The target is ribosome-binding factor A from Gammaproteobacteria, a protein that helps the small ribosomal subunit mature. The site spans its C-terminal helix, the neighbouring strands and a stretch near its N-terminus.

Target sequence: MPRDYPRTRRVGEQIQRELAMLVREQIKDPRLGMTTVSAVQVSRDFSHAKVYVTVLGEPEVQRQSLQVLRRAAGFLRHELGRRMLIRTVPELHFVYDESIERGSRLSDLIEQAVTEDKARHRD

Starting binder, a helical minibinder of 67 residues: QSYLEFRKAFFKELLERMEKLVRTASVERAREVFGEQSDSEIEKILNSVGSPRADKMLDKYKEIMAQ

All structures and binding effects here are inferred by computation, not observed. Each step is compared with the template, meaning the best design so far, and every change is in the binder.

Step 1 makes Y3W and R17E, and is predicted to be severely damaging. In the template's first helix, Y3 hydrogen-bonds to target D97, and R17 forms a salt bridge with target E111. The variant cannot be placed reliably. Tryptophan may be too bulky, or glutamate may repel target E111. Neither change is kept.

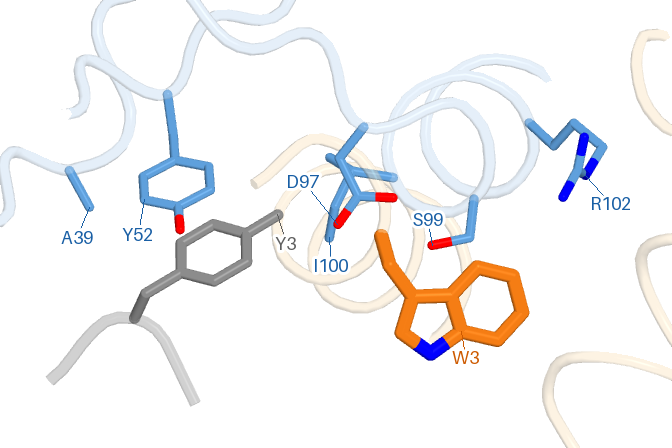
Y3W overlaid on the earlier pose near target A39, Y52 and D97, with the old side chain gray, the new one orange and target residues blue. In every panel, a dashed line is a polar contact in that particular model; some don't hold up in repeat predictions, and the text doesn't count them.

Step 2 makes Y3F and K62Y, and computed binding goes up. Without its hydroxyl, binder residue 3 gives up the bond to target D97 and rests against target T54 and I100. The binder shifts, bringing its L4 and R7 to target S38. Residue 62 makes no lasting contact before or after, so Y3F is the likelier cause, though it is not isolated. Both changes enter the template.

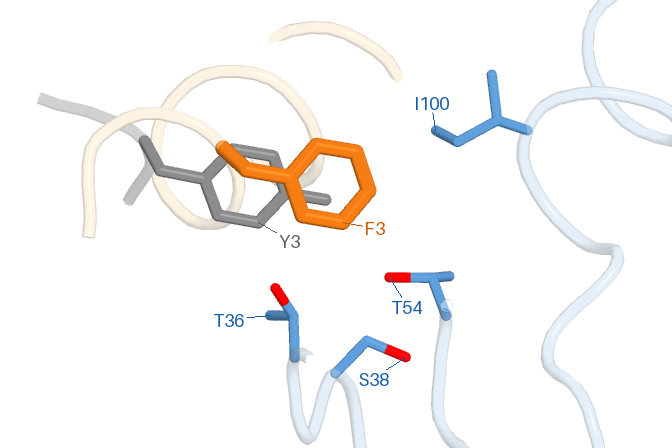
Y3F near target T36, S38, T54 and I100, with the old binder overlaid on the new pose.

With R17F and M18T, step 3 is predicted to bind much more weakly. The template's R17 hydrogen-bonds to target S107 and pairs with target E111, while its M18 grazes target L106 and I110. Phenylalanine can make neither polar link, and threonine suits helices poorly, but without a trustworthy pose these remain guesses. The template stands.

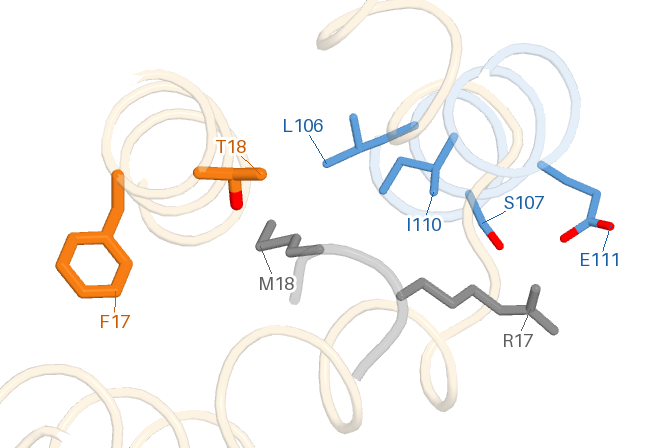
R17F and M18T overlaid on the earlier pose, beside target L106, S107, I110 and E111.

Step 4, R17Q with Q37F, is predicted to be tolerated, with no clear gain. Glutamine keeps the hydrogen bond to target S107 but loses the salt bridge. In a binder loop, F37 extends the contact from target L106 alone to R102, R105 and L109 as well. A loss and a gain may cancel, and neither change is carried forward.

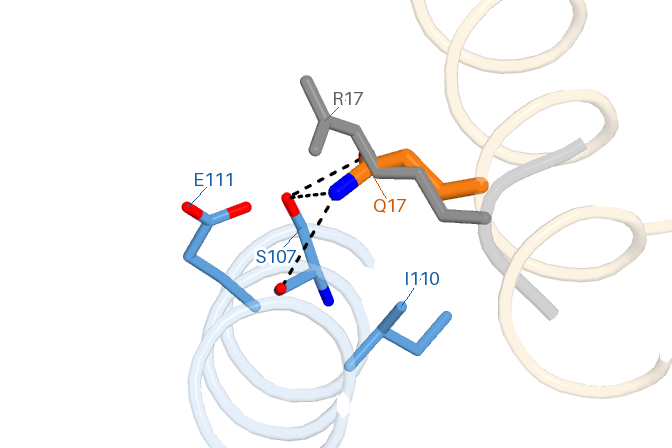
R17Q with target S107, I110 and E111.

Step 5 introduces R7S and L14Y, and computed binding goes down sharply. The template's R7 forms a salt bridge with target D97 and hydrogen-bonds to target S99 and the S38 backbone. Its L14 lies against target G103, L106 and S107. No dependable pose emerges; serine is probably too short for that network, and tyrosine may crowd the target helix. Both are dropped.

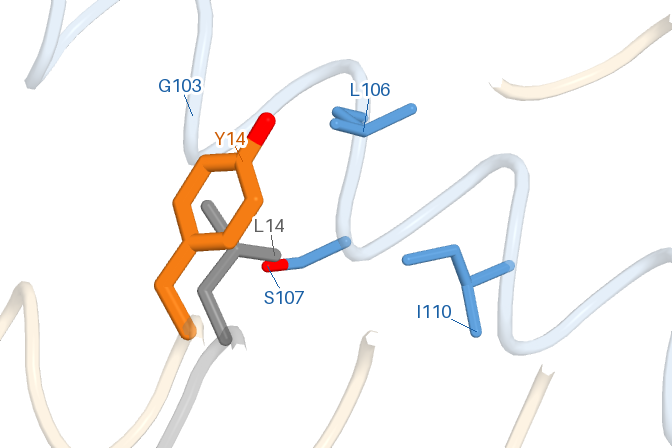
L14Y with target G103, L106, S107 and I110.

In step 6, R7H and L14I are predicted to be damaging. Histidine loses arginine's polar links and only brushes target I100, while isoleucine keeps just the contact with target G103. Binder F3 and L4 also lose contacts, suggesting a less well seated first helix. The template is unchanged.

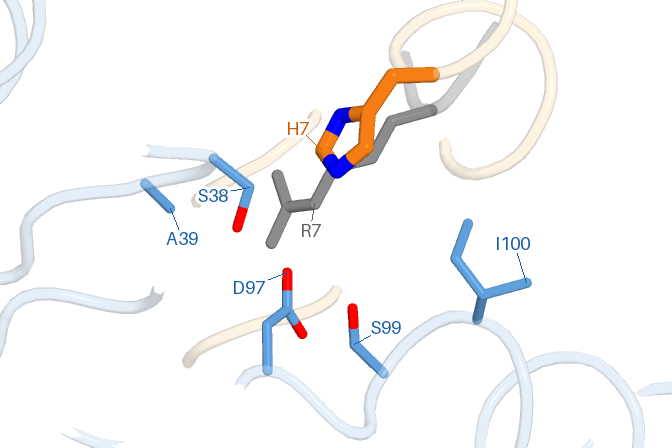
R7H with target S38, D97, S99 and I100.

Step 7 brings E41D and K44H to the third helix, and is predicted to bind much more tightly. Binder D41 still touches target R102, though without the earlier salt bridge. Binder H44 stays on target Y52, adds target S99, and trades a salt bridge with target D97 for a hydrogen bond. An uncharged residue may fit better here, but the contacts do not explain so large a gain. Both changes are adopted.

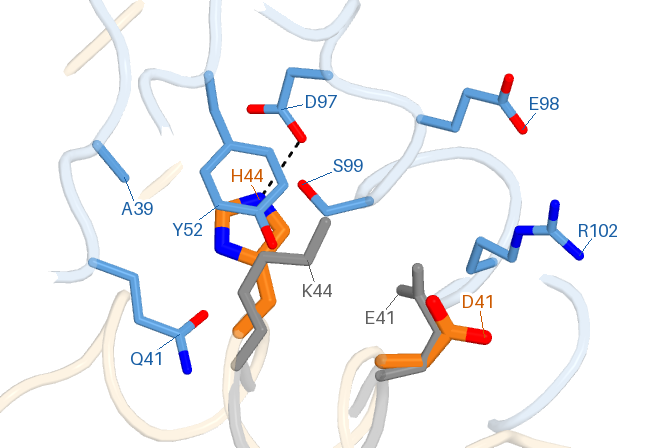
K44H and E41D with target Y52, D97, S99 and R102.

Step 8 makes F10Y and D55E, and computed binding goes down. Binder F10 lies against target I100, G103 and S104, where tyrosine adds hydrogen bonds to I100 and S104. In the fourth helix, E55 keeps the salt bridge with target R9 but leaves target Y5. That loss may matter, or the new bonds may not repay the cost of stripping water from a hydroxyl. Neither change stays.

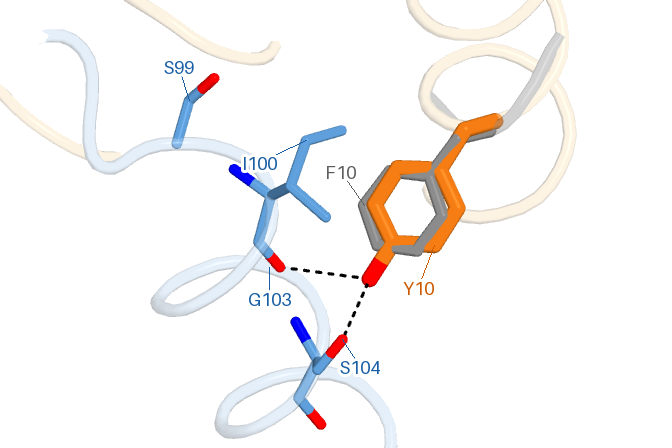
F10Y with target I100, G103 and S104.

F3V and F34V, in step 9, leave computed binding about level. Binder V3 keeps target T36 but no longer reaches T54, and residue 34 only skims target L106 in either form. Neither ring seems essential, but the template retains both.

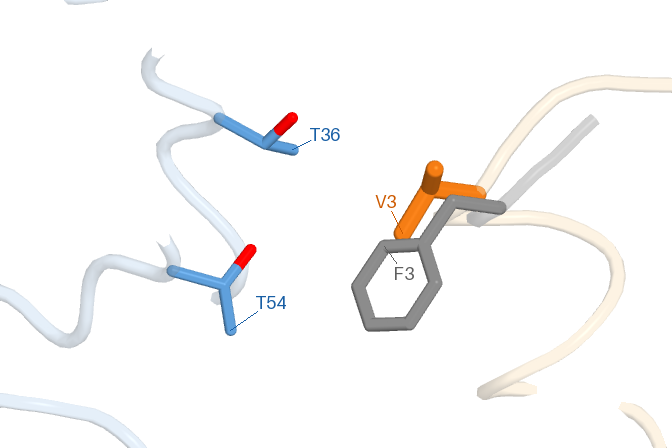
F3V with target T36 and T54.

Step 10 makes F3Y and H44K, which are predicted to be highly damaging. Tyrosine regains its hydrogen bond to target D97, the binder shifts, and its L4 and R7 leave target S38. Residue 44 moves from target Y52, D97 and S99 to sit beside target R102, positive against positive. Both side chains resume roughly their starting arrangement, and either could be responsible. The pair is discarded.

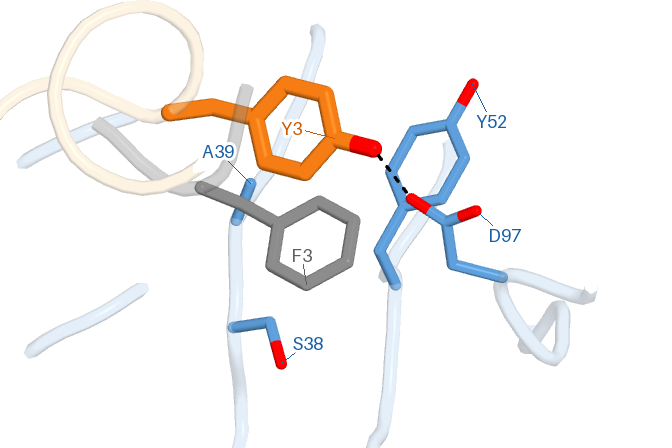
F3Y near target S38, A39, Y52 and D97, with the old binder overlaid on the new pose.

Step 11, F11T with N47E, is predicted to bind more weakly. Binder F11 covers target S99 and I100, whereas threonine holds no stable contact. Binder E47 turns a glancing contact with target Q41 into a hydrogen bond, which apparently does not make up for the lost ring. The template stays as it is.

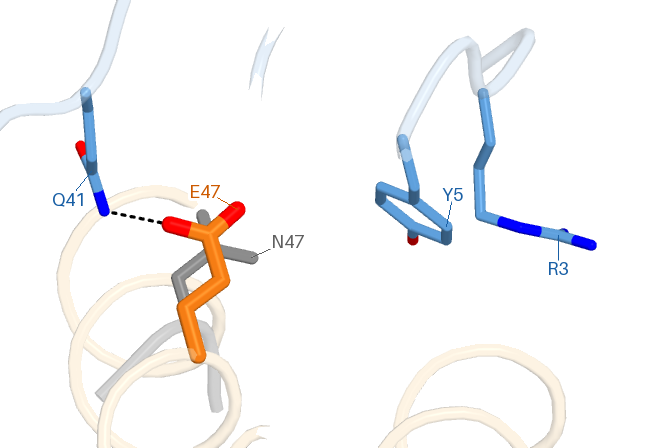
N47E with target R3, Y5 and Q41.

Step 12 combines R29V and D55Y, which are predicted to be tolerated without improving matters. Valine, in the second helix, loses the salt bridge with target E116. Tyrosine leaves target Y5 and R9 for R3, which also pairs with binder D59. The new contacts may offset the old, or the lost bridges may be worth little. Neither change is kept.

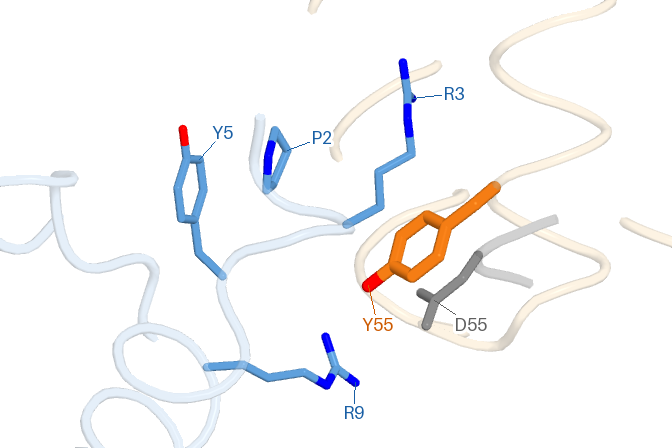
D55Y with target P2, R3, Y5 and R9.

In step 13, Q37F and I45F are predicted to be advantageous. Binder F37 again spreads across target R102, R105, L106 and L109. Where I45 hardly reaches target G103 and L106, F45 rests on both, and on target S99 and R102. The rings probably help by burying more of the target helix, although their shares cannot be separated. Both join the template.

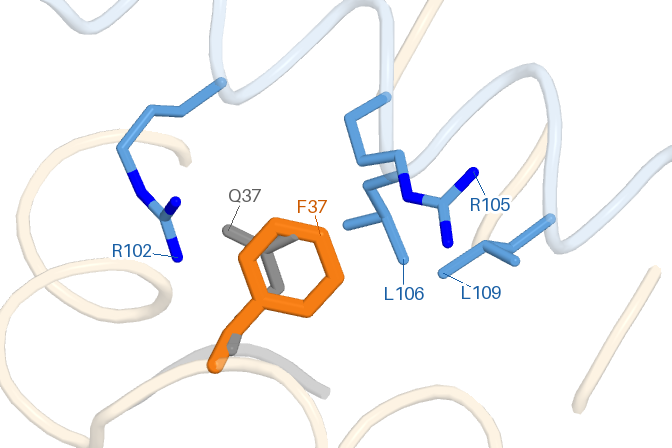
Q37F with target R102, R105, L106 and L109.

Step 14 makes M18V and H44L, and computed binding goes up. Leucine gives up the hydrogen bond to target D97, keeps target Y52 and S99, and adds target Q41. Valine draws back from target L106 and I110. Nonpolar packing at binder position 44 is a plausible source of the gain, but it is not tested alone. Both changes are carried forward.

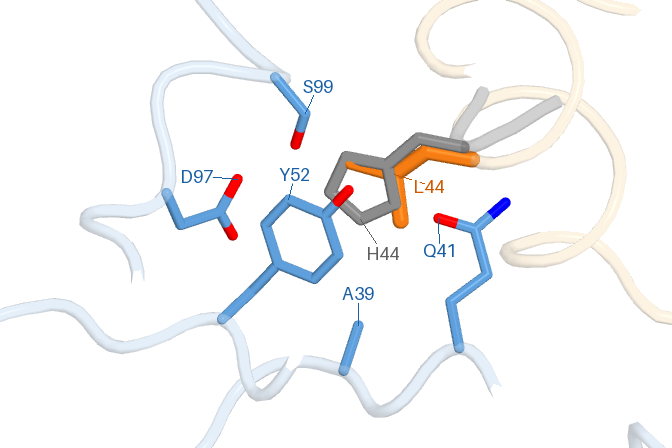
H44L with target Q41, Y52, D97 and S99.

Step 15 makes R29K and F45Y, and computed binding hardly moves. Lysine preserves the salt bridge with target E116, and tyrosine covers the same target residues as phenylalanine. Keeping the charge and the ring seems sufficient, and the template is not replaced.

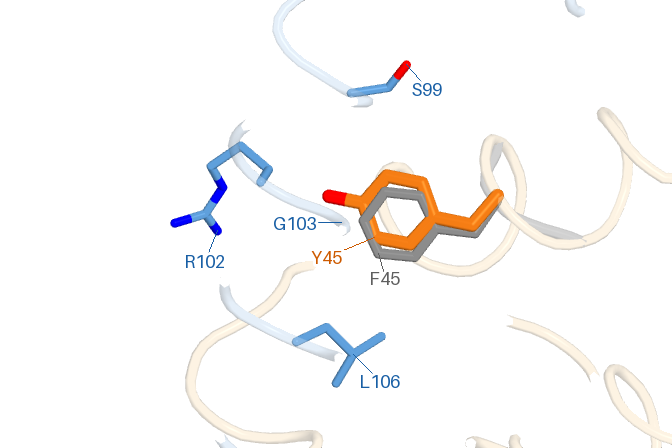
F45Y with target S99, R102, G103 and L106.

With A25V and F45R, step 16 is predicted to bind more weakly. In a binder loop, V25 makes new contacts with target A113, V114 and D117. Binder R45 hydrogen-bonds to the backbone of target S99, but loses target L106 and brings a positive charge close to target R102. These costs probably outweigh the added contacts, and both changes are dropped.

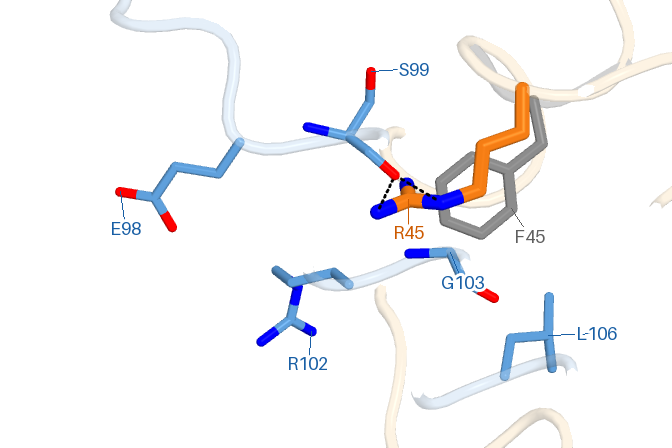
F45R with target S99, R102, G103 and L106.

The best design overall is the template from step 14, predicted to bind much more tightly than the start. It carries Y3F, M18V, Q37F, E41D, K44L (by way of histidine), I45F and K62Y.

Final sequence: QSFLEFRKAFFKELLERVEKLVRTASVERAREVFGEFSDSDIELFLNSVGSPRADKMLDKYYEIMAQ

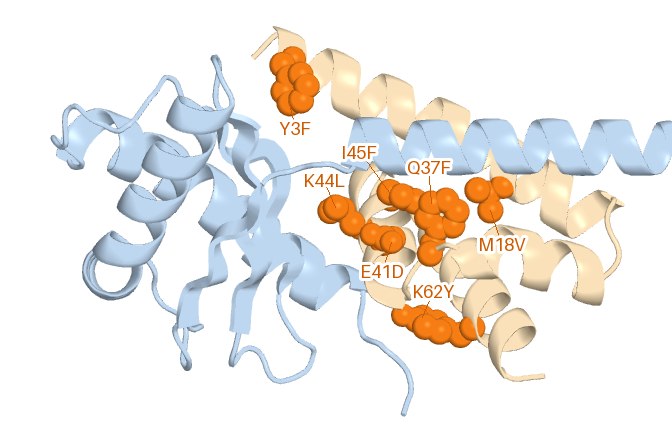
The whole final complex, with the target pale blue, the binder pale orange and side chains that differ from the start as orange spheres.

The predictions favor a binder that covers the target's C-terminal helix, from I100 to I110, with nonpolar side chains. Binder F10, F11, L14 and L21 do this from the first helix, joined by F37 and an aromatic ring, phenylalanine or tyrosine, at 45. Over the target's strands, the favored designs have phenylalanine or valine at binder position 3 and leucine at 44. Among polar contacts, they keep binder R7 linked to target S38, D97 and S99, and a residue at binder position 17 that can hydrogen-bond to target S107. The outlying salt bridges from binder positions 29 and 55 appear more negotiable.

Since the changes come in pairs, warnings about single residues are tentative. The predictions disfavor shortening binder R7 or F11, reshaping L14, placing tyrosine or tryptophan at 3, and placing glutamate or phenylalanine at 17. They also disfavor positive charge beside target R102, and designs that gain a hydrogen bond while giving up established nonpolar packing.